The target is a bacterial pyruvate/ketoisovalerate oxidoreductase catalytic domain-containing protein.

Target sequence: MKKEIIFFGKGGQGLGVMGKILALSAILEGKEVSSSPSYGGEVTGGLSQSEVIVSDEKIDFPTVLEPDILIIFSQMAIPKTKNKIMIFYDPDLIDAGKLSKNHELIPVPATKMAMEISGERSIANMIMLGAVIAKTQMVKPESIIKIIHEELKGKNPELNEKAFMEGFRLR

Starting nanobody, numbered sequentially along the chain: QVQLVESGGGLVQVGGSLRLSCVVSGSTDFILLIGWYRQAPGKRREMVADITYGGSASYAGSVKGRFTISRDNAKKTSYLQMNNVKPEDTGVYYCRLESLDDYWGQGTQVTVSS

Predicted starting complex, target first:
């Protein structure tokens, strides 16, 4: 198994956390991982992306050239791809009518669910990650929950775990 | 292999109380969401309550306010405290760990008599 993932959005906030938690979870399971923080940063008007490669085999080229999976939180300047891919999107943030119908489009109401769970949008990234793991099965939820409690210590890991599990249960 | 063993079932009077336990053993570190489900004769298995590793609990509407789920992560055990039981609470109670492939216990019978 090899999966190339791009998390795309604004500000880099939450995208980097999603990428880091996925990468550390895959490392915990003994997989090969390449992880990059956002490109473009502040200069591109706050648009940001995080890239992760998860593989059972050695990674010879550690940069995502053609993603298998794209997770989007912003409509503006969405990365173009050559091949049919899986796109996870939040229908509160993304007009699906502007996405290519050739891709597998997976709506995840992460913002709506975040507001219902906590009244705050900050956990929408964990809800989205839950849906991604449930659909792709790249790593076990056990690994994600463990990493959430390790990496988000002091940042309400219990709420982030709940958010992840609510997204995972959409399966 | 991961094993879940329920206990504490039995006969209980309407309005009474009963405490179920689910002990988890095997290679898991007891980090998964654990839930209690029940199956009445001739009916489908239904969710009763669940609780995350971090302690966030959820309940079916039919048991909210009467049942309390808890977990002791050090003992790898979940508890379902059943208070003010009703005849419709009769059934086999199962515990479940939610993962890519779910883990289920064998169940414990609860019978509510008038």
């Amino acid at each position: 198994m090899k999966k190339e993932i791009i998390f795309f959005g604004k500000g880099g906030q939450g995208l980097g956390v999603m990428g880091k938690i996925l990468a550390l979870s895959a490392i915990l399971e003994g997989k090969e991982v390449s992880s990059s923080p956002s490109y473009g940063g502040e200069v591109t008007g706050g648009l940001s992306q995080s890239e992760v490669i998860v593989s059972d085999e050695k990674i010879d080229f550690p940069t995502v050239l053609e993603p298998d999976i794209l997770i989007i939180f912003s409509q503006m300047a969405i990365p173009k791809t050559k091949n049919k891919i899986m796109i996870f999107y939040d229908p509160d943030l993304i007009d699906a009518g502007k996405l290519s119908k050739n891709h597998e489009l997976i709506p995840v109401p992460a913002t709506k669910m975040a507001m219902e769970i906590s009244g705050e949008r900050s956990i929408a990234n964990m809800i989205m990650l839950g849906a991604v793991i449930a659909k792709t099965q790249m790593v076990k939820p056990e690994s994600i929950i463990k990493i959430i409690h390790e990496e988000l210590k002091g940042k309400n890991p219990e709420l982030n775990e709940k958010a992840f599990m609510e997204g995972f249960r959409l399966r | 292999q991961v094993q879940l063993v329920e206990s504490g079932g039995g006969l209980v009077q309407v309005g009474g109380s009963l405490r179920l336990s689910c002990v988890v053993s095997g290679s898991t570190d007891f980090i998964l969401l654990i839930g209690w489900y029940r199956q009445a004769p001739g009916k489908r298995r239904e969710m009763v309550a669940d609780i995350t590793y971090g302690g966030s609990a959820s309940y079916a509407g039919s048991v909210k306010g009467r049942f309390t789920i808890s977990r002791d992560n050090a003992k790898k055990t979940s508890y379902l405290q059943m208070n003010n039981v009703k005849p419709e609470d009769t059934g086999v109670y199962y515990c479940r760990l939610e993962s890519l492939d779910d883990y289920w216990g064998q169940g414990t019978q609860v019978t509510v008599s008038s």

Every structure here, and every gain, loss or lack of change, is a computed estimate rather than a measurement.

The first candidate carries S99Y in the binder's CDR3, and its computed binding goes down sharply. In the baseline, the starting nanobody, S99 hydrogen-bonds to the target's E142. With tyrosine there, the complex cannot be modelled reliably. The ring may be too bulky for a spot that suits a small hydroxyl-bearing side chain.

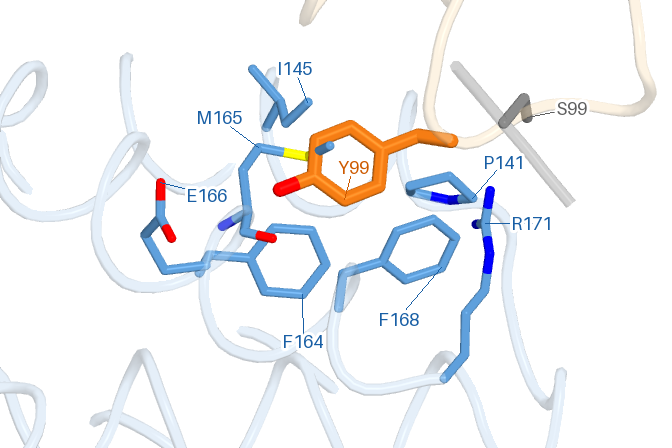
S99Y overlaid on the baseline pose near target P141, I145 and F168, with the old side chain gray, the new one orange and target residues blue. Each close-up shows one of several predicted models, with close polar atoms joined by dashes; the description keeps to bonds found in a majority of the models.

E98K, also in CDR3, comes out far behind in the prediction. The baseline's E98 forms a salt bridge with the target's R169, whereas the variant has no dependable placement. Lysine would bring a positive charge toward that arginine, so repulsion is a plausible cause.

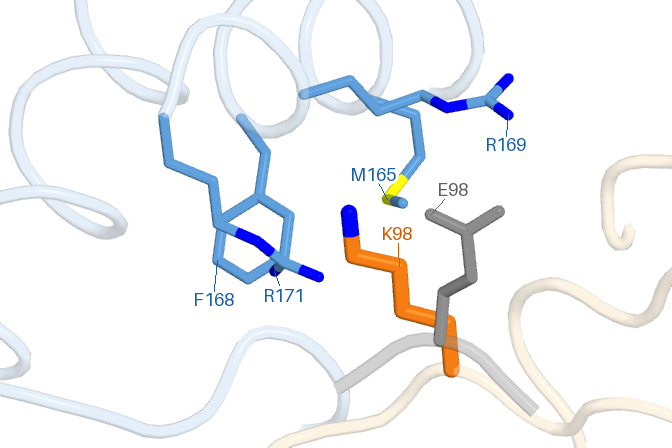
E98K overlaid on the baseline pose, beside target M165, F168, R169 and R171.

Together, the CDR3 substitutions E98D, S99Y and L100Y score far below the baseline. Besides altering the side chains that reach the target's R169 and E142, they replace a leucine nestled against its Q137, K140, P141 and F168. No trustworthy pose emerges. S99Y was already damaging alone, so this says little about the other two.

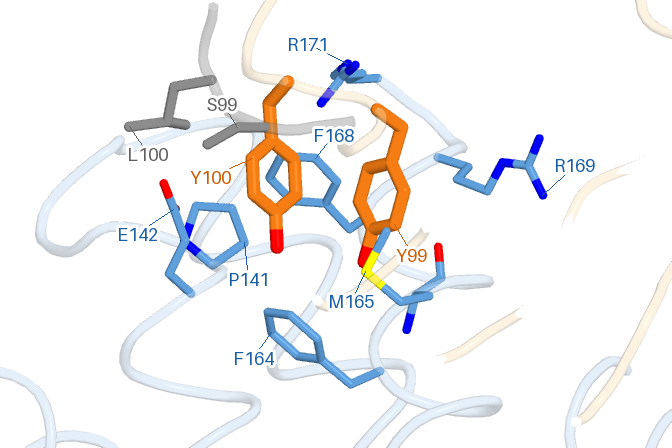
L100Y and S99Y overlaid on the baseline pose, near target P141, E142 and F168.

With S56E in CDR2, computed binding goes up. The serine only grazes the target's K162, while the longer glutamate lies against both E158 and K162, and the binder's T52 gains contact with K162 too. No salt bridge appears, so the benefit may come more from reach than from charge. This candidate becomes the baseline.

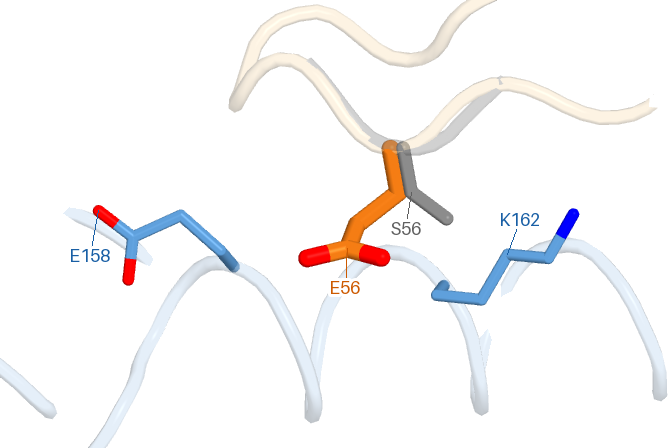
S56E with target E158 and K162.

The combination of L32K in CDR1 with L100H and D102E in CDR3 is predicted to be severely damaging. In the baseline, both leucines touch the target's P141, and D102 forms a salt bridge with its R171. The variant's position is uncertain. Polar replacements may suit the proline's nonpolar ring poorly, but no single substitution can be blamed.

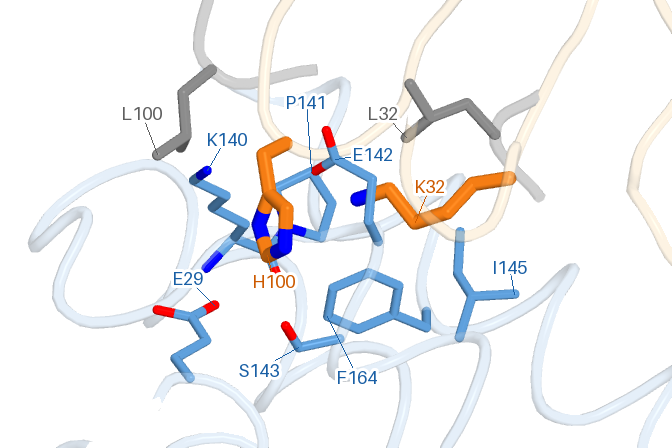
L100H and L32K overlaid on the baseline pose, near target K140, P141 and E142.

L33T in CDR1, joined by E98D and L100V, lands far behind in the prediction. The original residues meet the target at M165, at R169 and around P141, respectively. Each replacement is shorter and might fall short of its partner, though without a credible model of the complex this remains a guess.

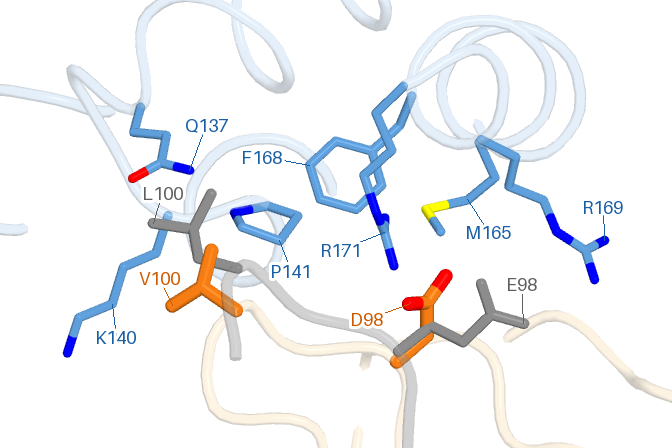
L100V and E98D overlaid on the baseline pose, near target P141, F168 and R169.

For T52I in CDR2, computed binding drops steeply. The baseline's threonine rests against the target's E161 and K162, and the isoleucine variant finds no convincing arrangement. A larger, wholly nonpolar side chain may fit badly here, or disturb the neighbouring binder residues that hydrogen-bond to E161.

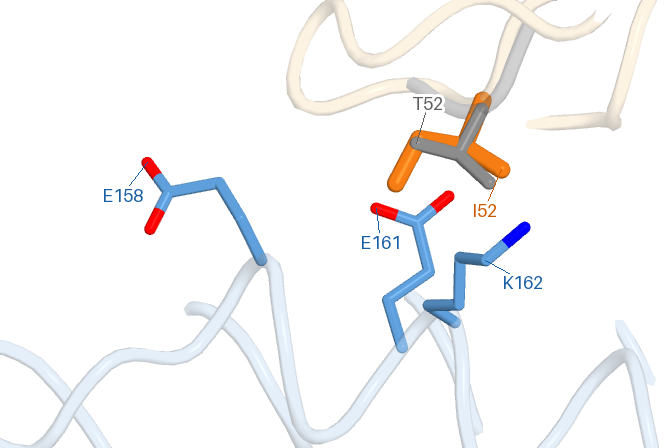
T52I with target E158, E161 and K162.

L32P scores far below the baseline. The CDR1 leucine lies against the target's P141 and E142, and with proline the binding geometry is left unresolved. Proline restricts the backbone and has no amide hydrogen, so the trouble may be the loop's shape rather than the missing leucine.

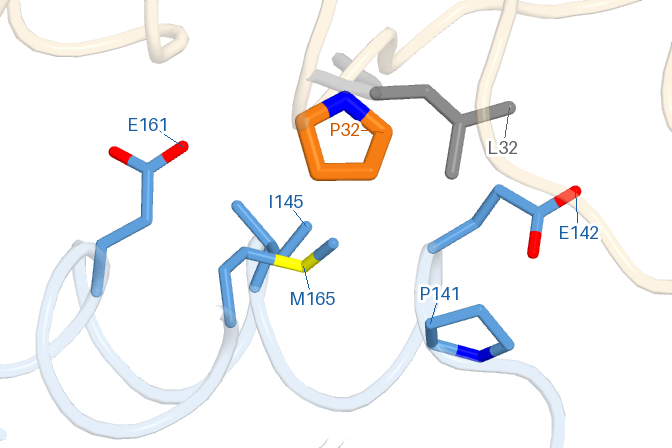
L32P overlaid on the baseline pose, near target P141, E142 and I145.

A candidate with D29Y in CDR1, E56K in CDR2 and L100Y in CDR3 is predicted to be much weaker. D29 only brushes the target's K146, E56 lies by its E158 and K162, and L100 sits by its P141 and F168. No reliable pose results. Lysine might repel K162, or tyrosine might crowd the leucine's site, but the effects cannot be separated.

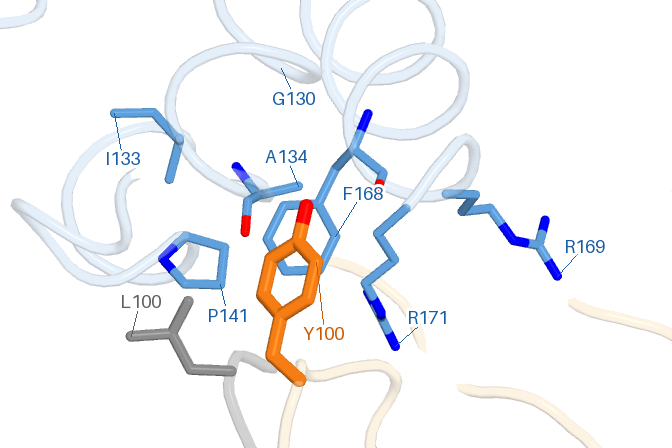
L100Y overlaid on the baseline pose, near target P141, F168 and R171.

When L32N and L33V in CDR1 accompany G54P in CDR2, computed binding falls a long way. The leucines had covered the target's P141, E142 and M165, while G54 had made a backbone hydrogen bond to its E161. The variant cannot be placed with confidence. Proline could distort that backbone, although the CDR1 substitutions may contribute as well.

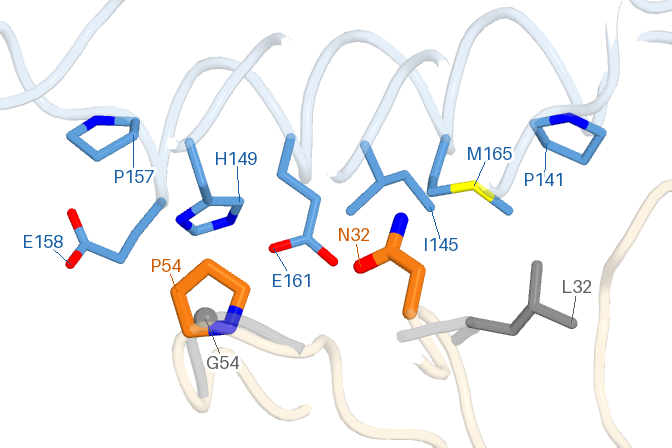
L32N and G54P overlaid on the baseline pose, near target P141, E161 and M165.

G54S on its own comes out far behind in the prediction. Serine keeps the backbone hydrogen bond to the target's E161, adds a side-chain bond to it and touches E158. These contacts do not explain the loss. One possibility is that this part of CDR2 needs a backbone shape that glycine adopts more easily than other residues.

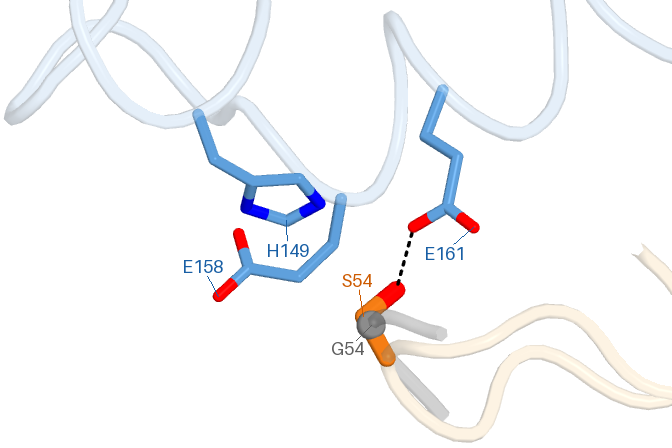
G54S with target H149, E158 and E161.

S99Y, now on the baseline containing S56E, is predicted to be highly damaging. The serine that hydrogen-bonds to the target's E142 is gone, and once more the complex has no dependable model. The gain in CDR2 apparently cannot offset a bulky ring at this CDR3 position.

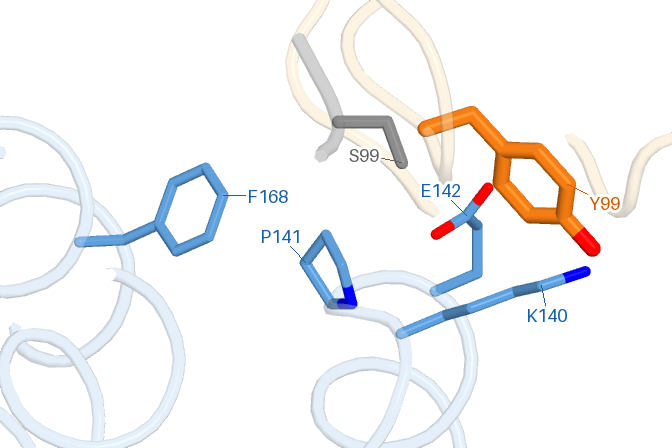
S99Y overlaid on the baseline pose, near target K140, P141, E142 and F168.

The CDR2 substitution Y53K scores far below the baseline. Tyrosine leans on the target's H149 and makes a backbone hydrogen bond to its E161, whereas the lysine variant has no settled position. A flexible, charged chain is probably a poor replacement for the ring's broad surface.

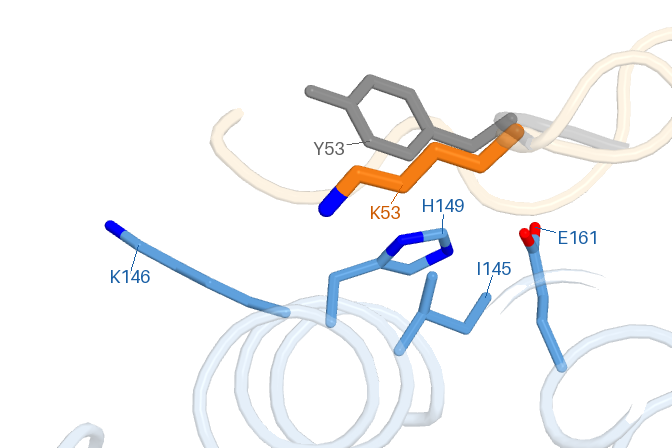
Y53K overlaid on the baseline pose, near target I145, K146, H149 and E161.

L32S in CDR1, E56I in CDR2 and E98V in CDR3 together come out far ahead in the prediction. Valine gives up the salt bridge with the target's R169 and instead sits against M165 and F168, nonpolar partners well suited to it. Isoleucine retains contact with the target's E158 and K162, so an acid is not required at binder position 56. S32 still touches the target's E142 but no longer P141, and the binder's I31 loses its contact with E142.

Better hydrophobic packing is a reasonable explanation, but none of these substitutions is tested alone, so the credit belongs to the set. All three join the baseline.

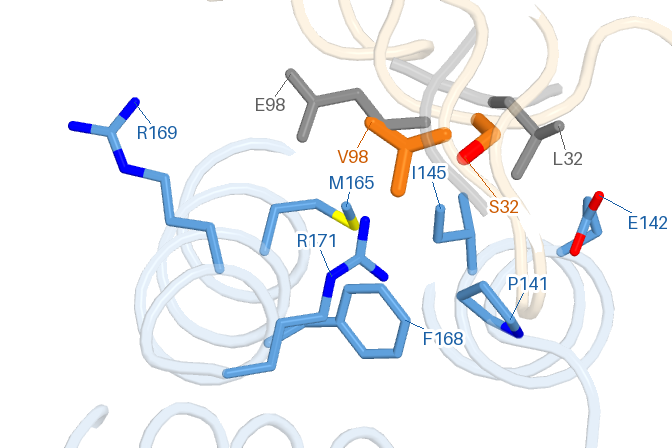
E98V and L32S with target P141, E142, M165, F168 and R169.

With Y53D, computed binding goes down heavily. In the current baseline, Y53 lies against the target's I145 and H149 and bonds to E161 through its backbone. Aspartate holds no consistent contact with the target. Since lysine also fared badly here, losing the ring seems a likelier cause than the sign of the charge.

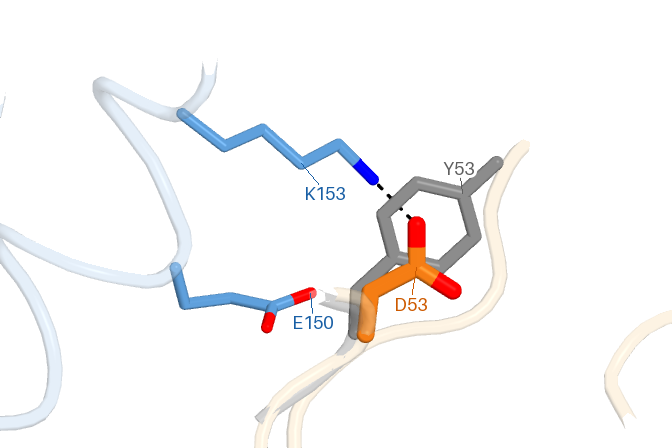
Y53D with the old binder overlaid on the new pose, near target E150 and K153.

D102W in CDR3 is predicted to be very damaging. Aspartate forms a salt bridge with the target's R171, which tryptophan only skims. The binder's I31 also loses contact with the target's K146, and its R96 no longer sits near R171. Relieving that like-charge pairing might be expected to help, but it seems not to make up for the lost contacts.

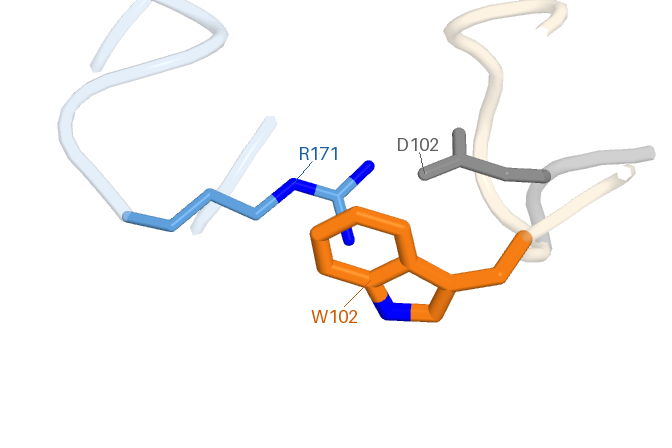
D102W with target R171.

Three CDR2 substitutions, T52Y, G54Q and I56F, score far below the baseline. Y52 leaves the target's E161, keeps K162, reaches M165 and hydrogen-bonds to E166. Q54 retains the backbone bond to E161 and touches H149, while F56 stays against E158 and K162. Elsewhere, the binder's I31 regains the target's E142, but L33 loses M165 and S58 loses a hydrogen bond to K162. The larger side chains may displace useful contacts while making their own, though their separate roles are unknown.

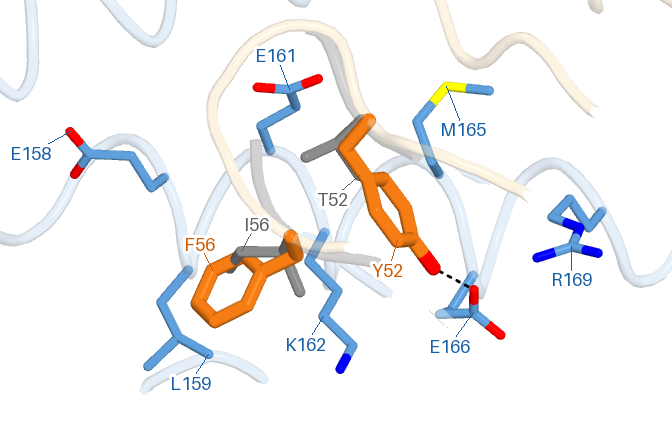
T52Y and I56F with target E158, E161, K162, M165 and E166.

The best design overall is the starting nanobody with L32S, S56I and E98V. It scores far above the start, and its interface is predicted with confidence.

Final sequence: QVQLVESGGGLVQVGGSLRLSCVVSGSTDFISLIGWYRQAPGKRREMVADITYGGIASYAGSVKGRFTISRDNAKKTSYLQMNNVKPEDTGVYYCRLVSLDDYWGQGTQVTVSS

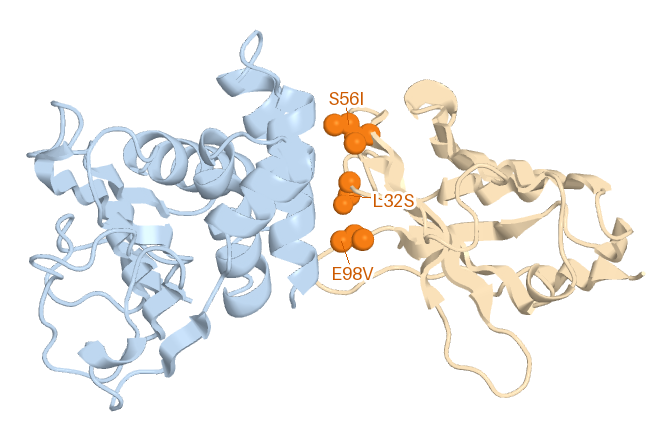
The whole final complex, with the target pale blue, the binder pale orange and the side chains that differ from the start as orange spheres.

The predictions favor a binder that covers this largely helical site with compact nonpolar side chains and places acids against the target's arginines. Binder L33 and V98 meet the target's M165, with V98 also touching F168. Binder L100 covers target Q137, V139, K140 and P141, and I31 lies against target I145 and K146. Binder D102 pairs with target R171, and D50, which was never varied, pairs with R169.

In CDR2, the predictions favor a ring at Y53 against the target's I145 and H149, a small T52, and glycine at 54, with the backbones of 53 and 54 bonding to the target's E161. Position 56 appears to benefit from enough length to reach the target's E158 and K162. In the other loops, small serines at 32 and 99 meet the target's E142 in the best design.

The substitutions to avoid, on these predictions, are proline at binder position 32, isoleucine at 52, a charged residue at 53, even a small side chain at 54, lysine at 98, and large aromatics at 99 or 102. Replacements at 33 and 100 fared badly only in combinations, so keeping those leucines is a more tentative preference.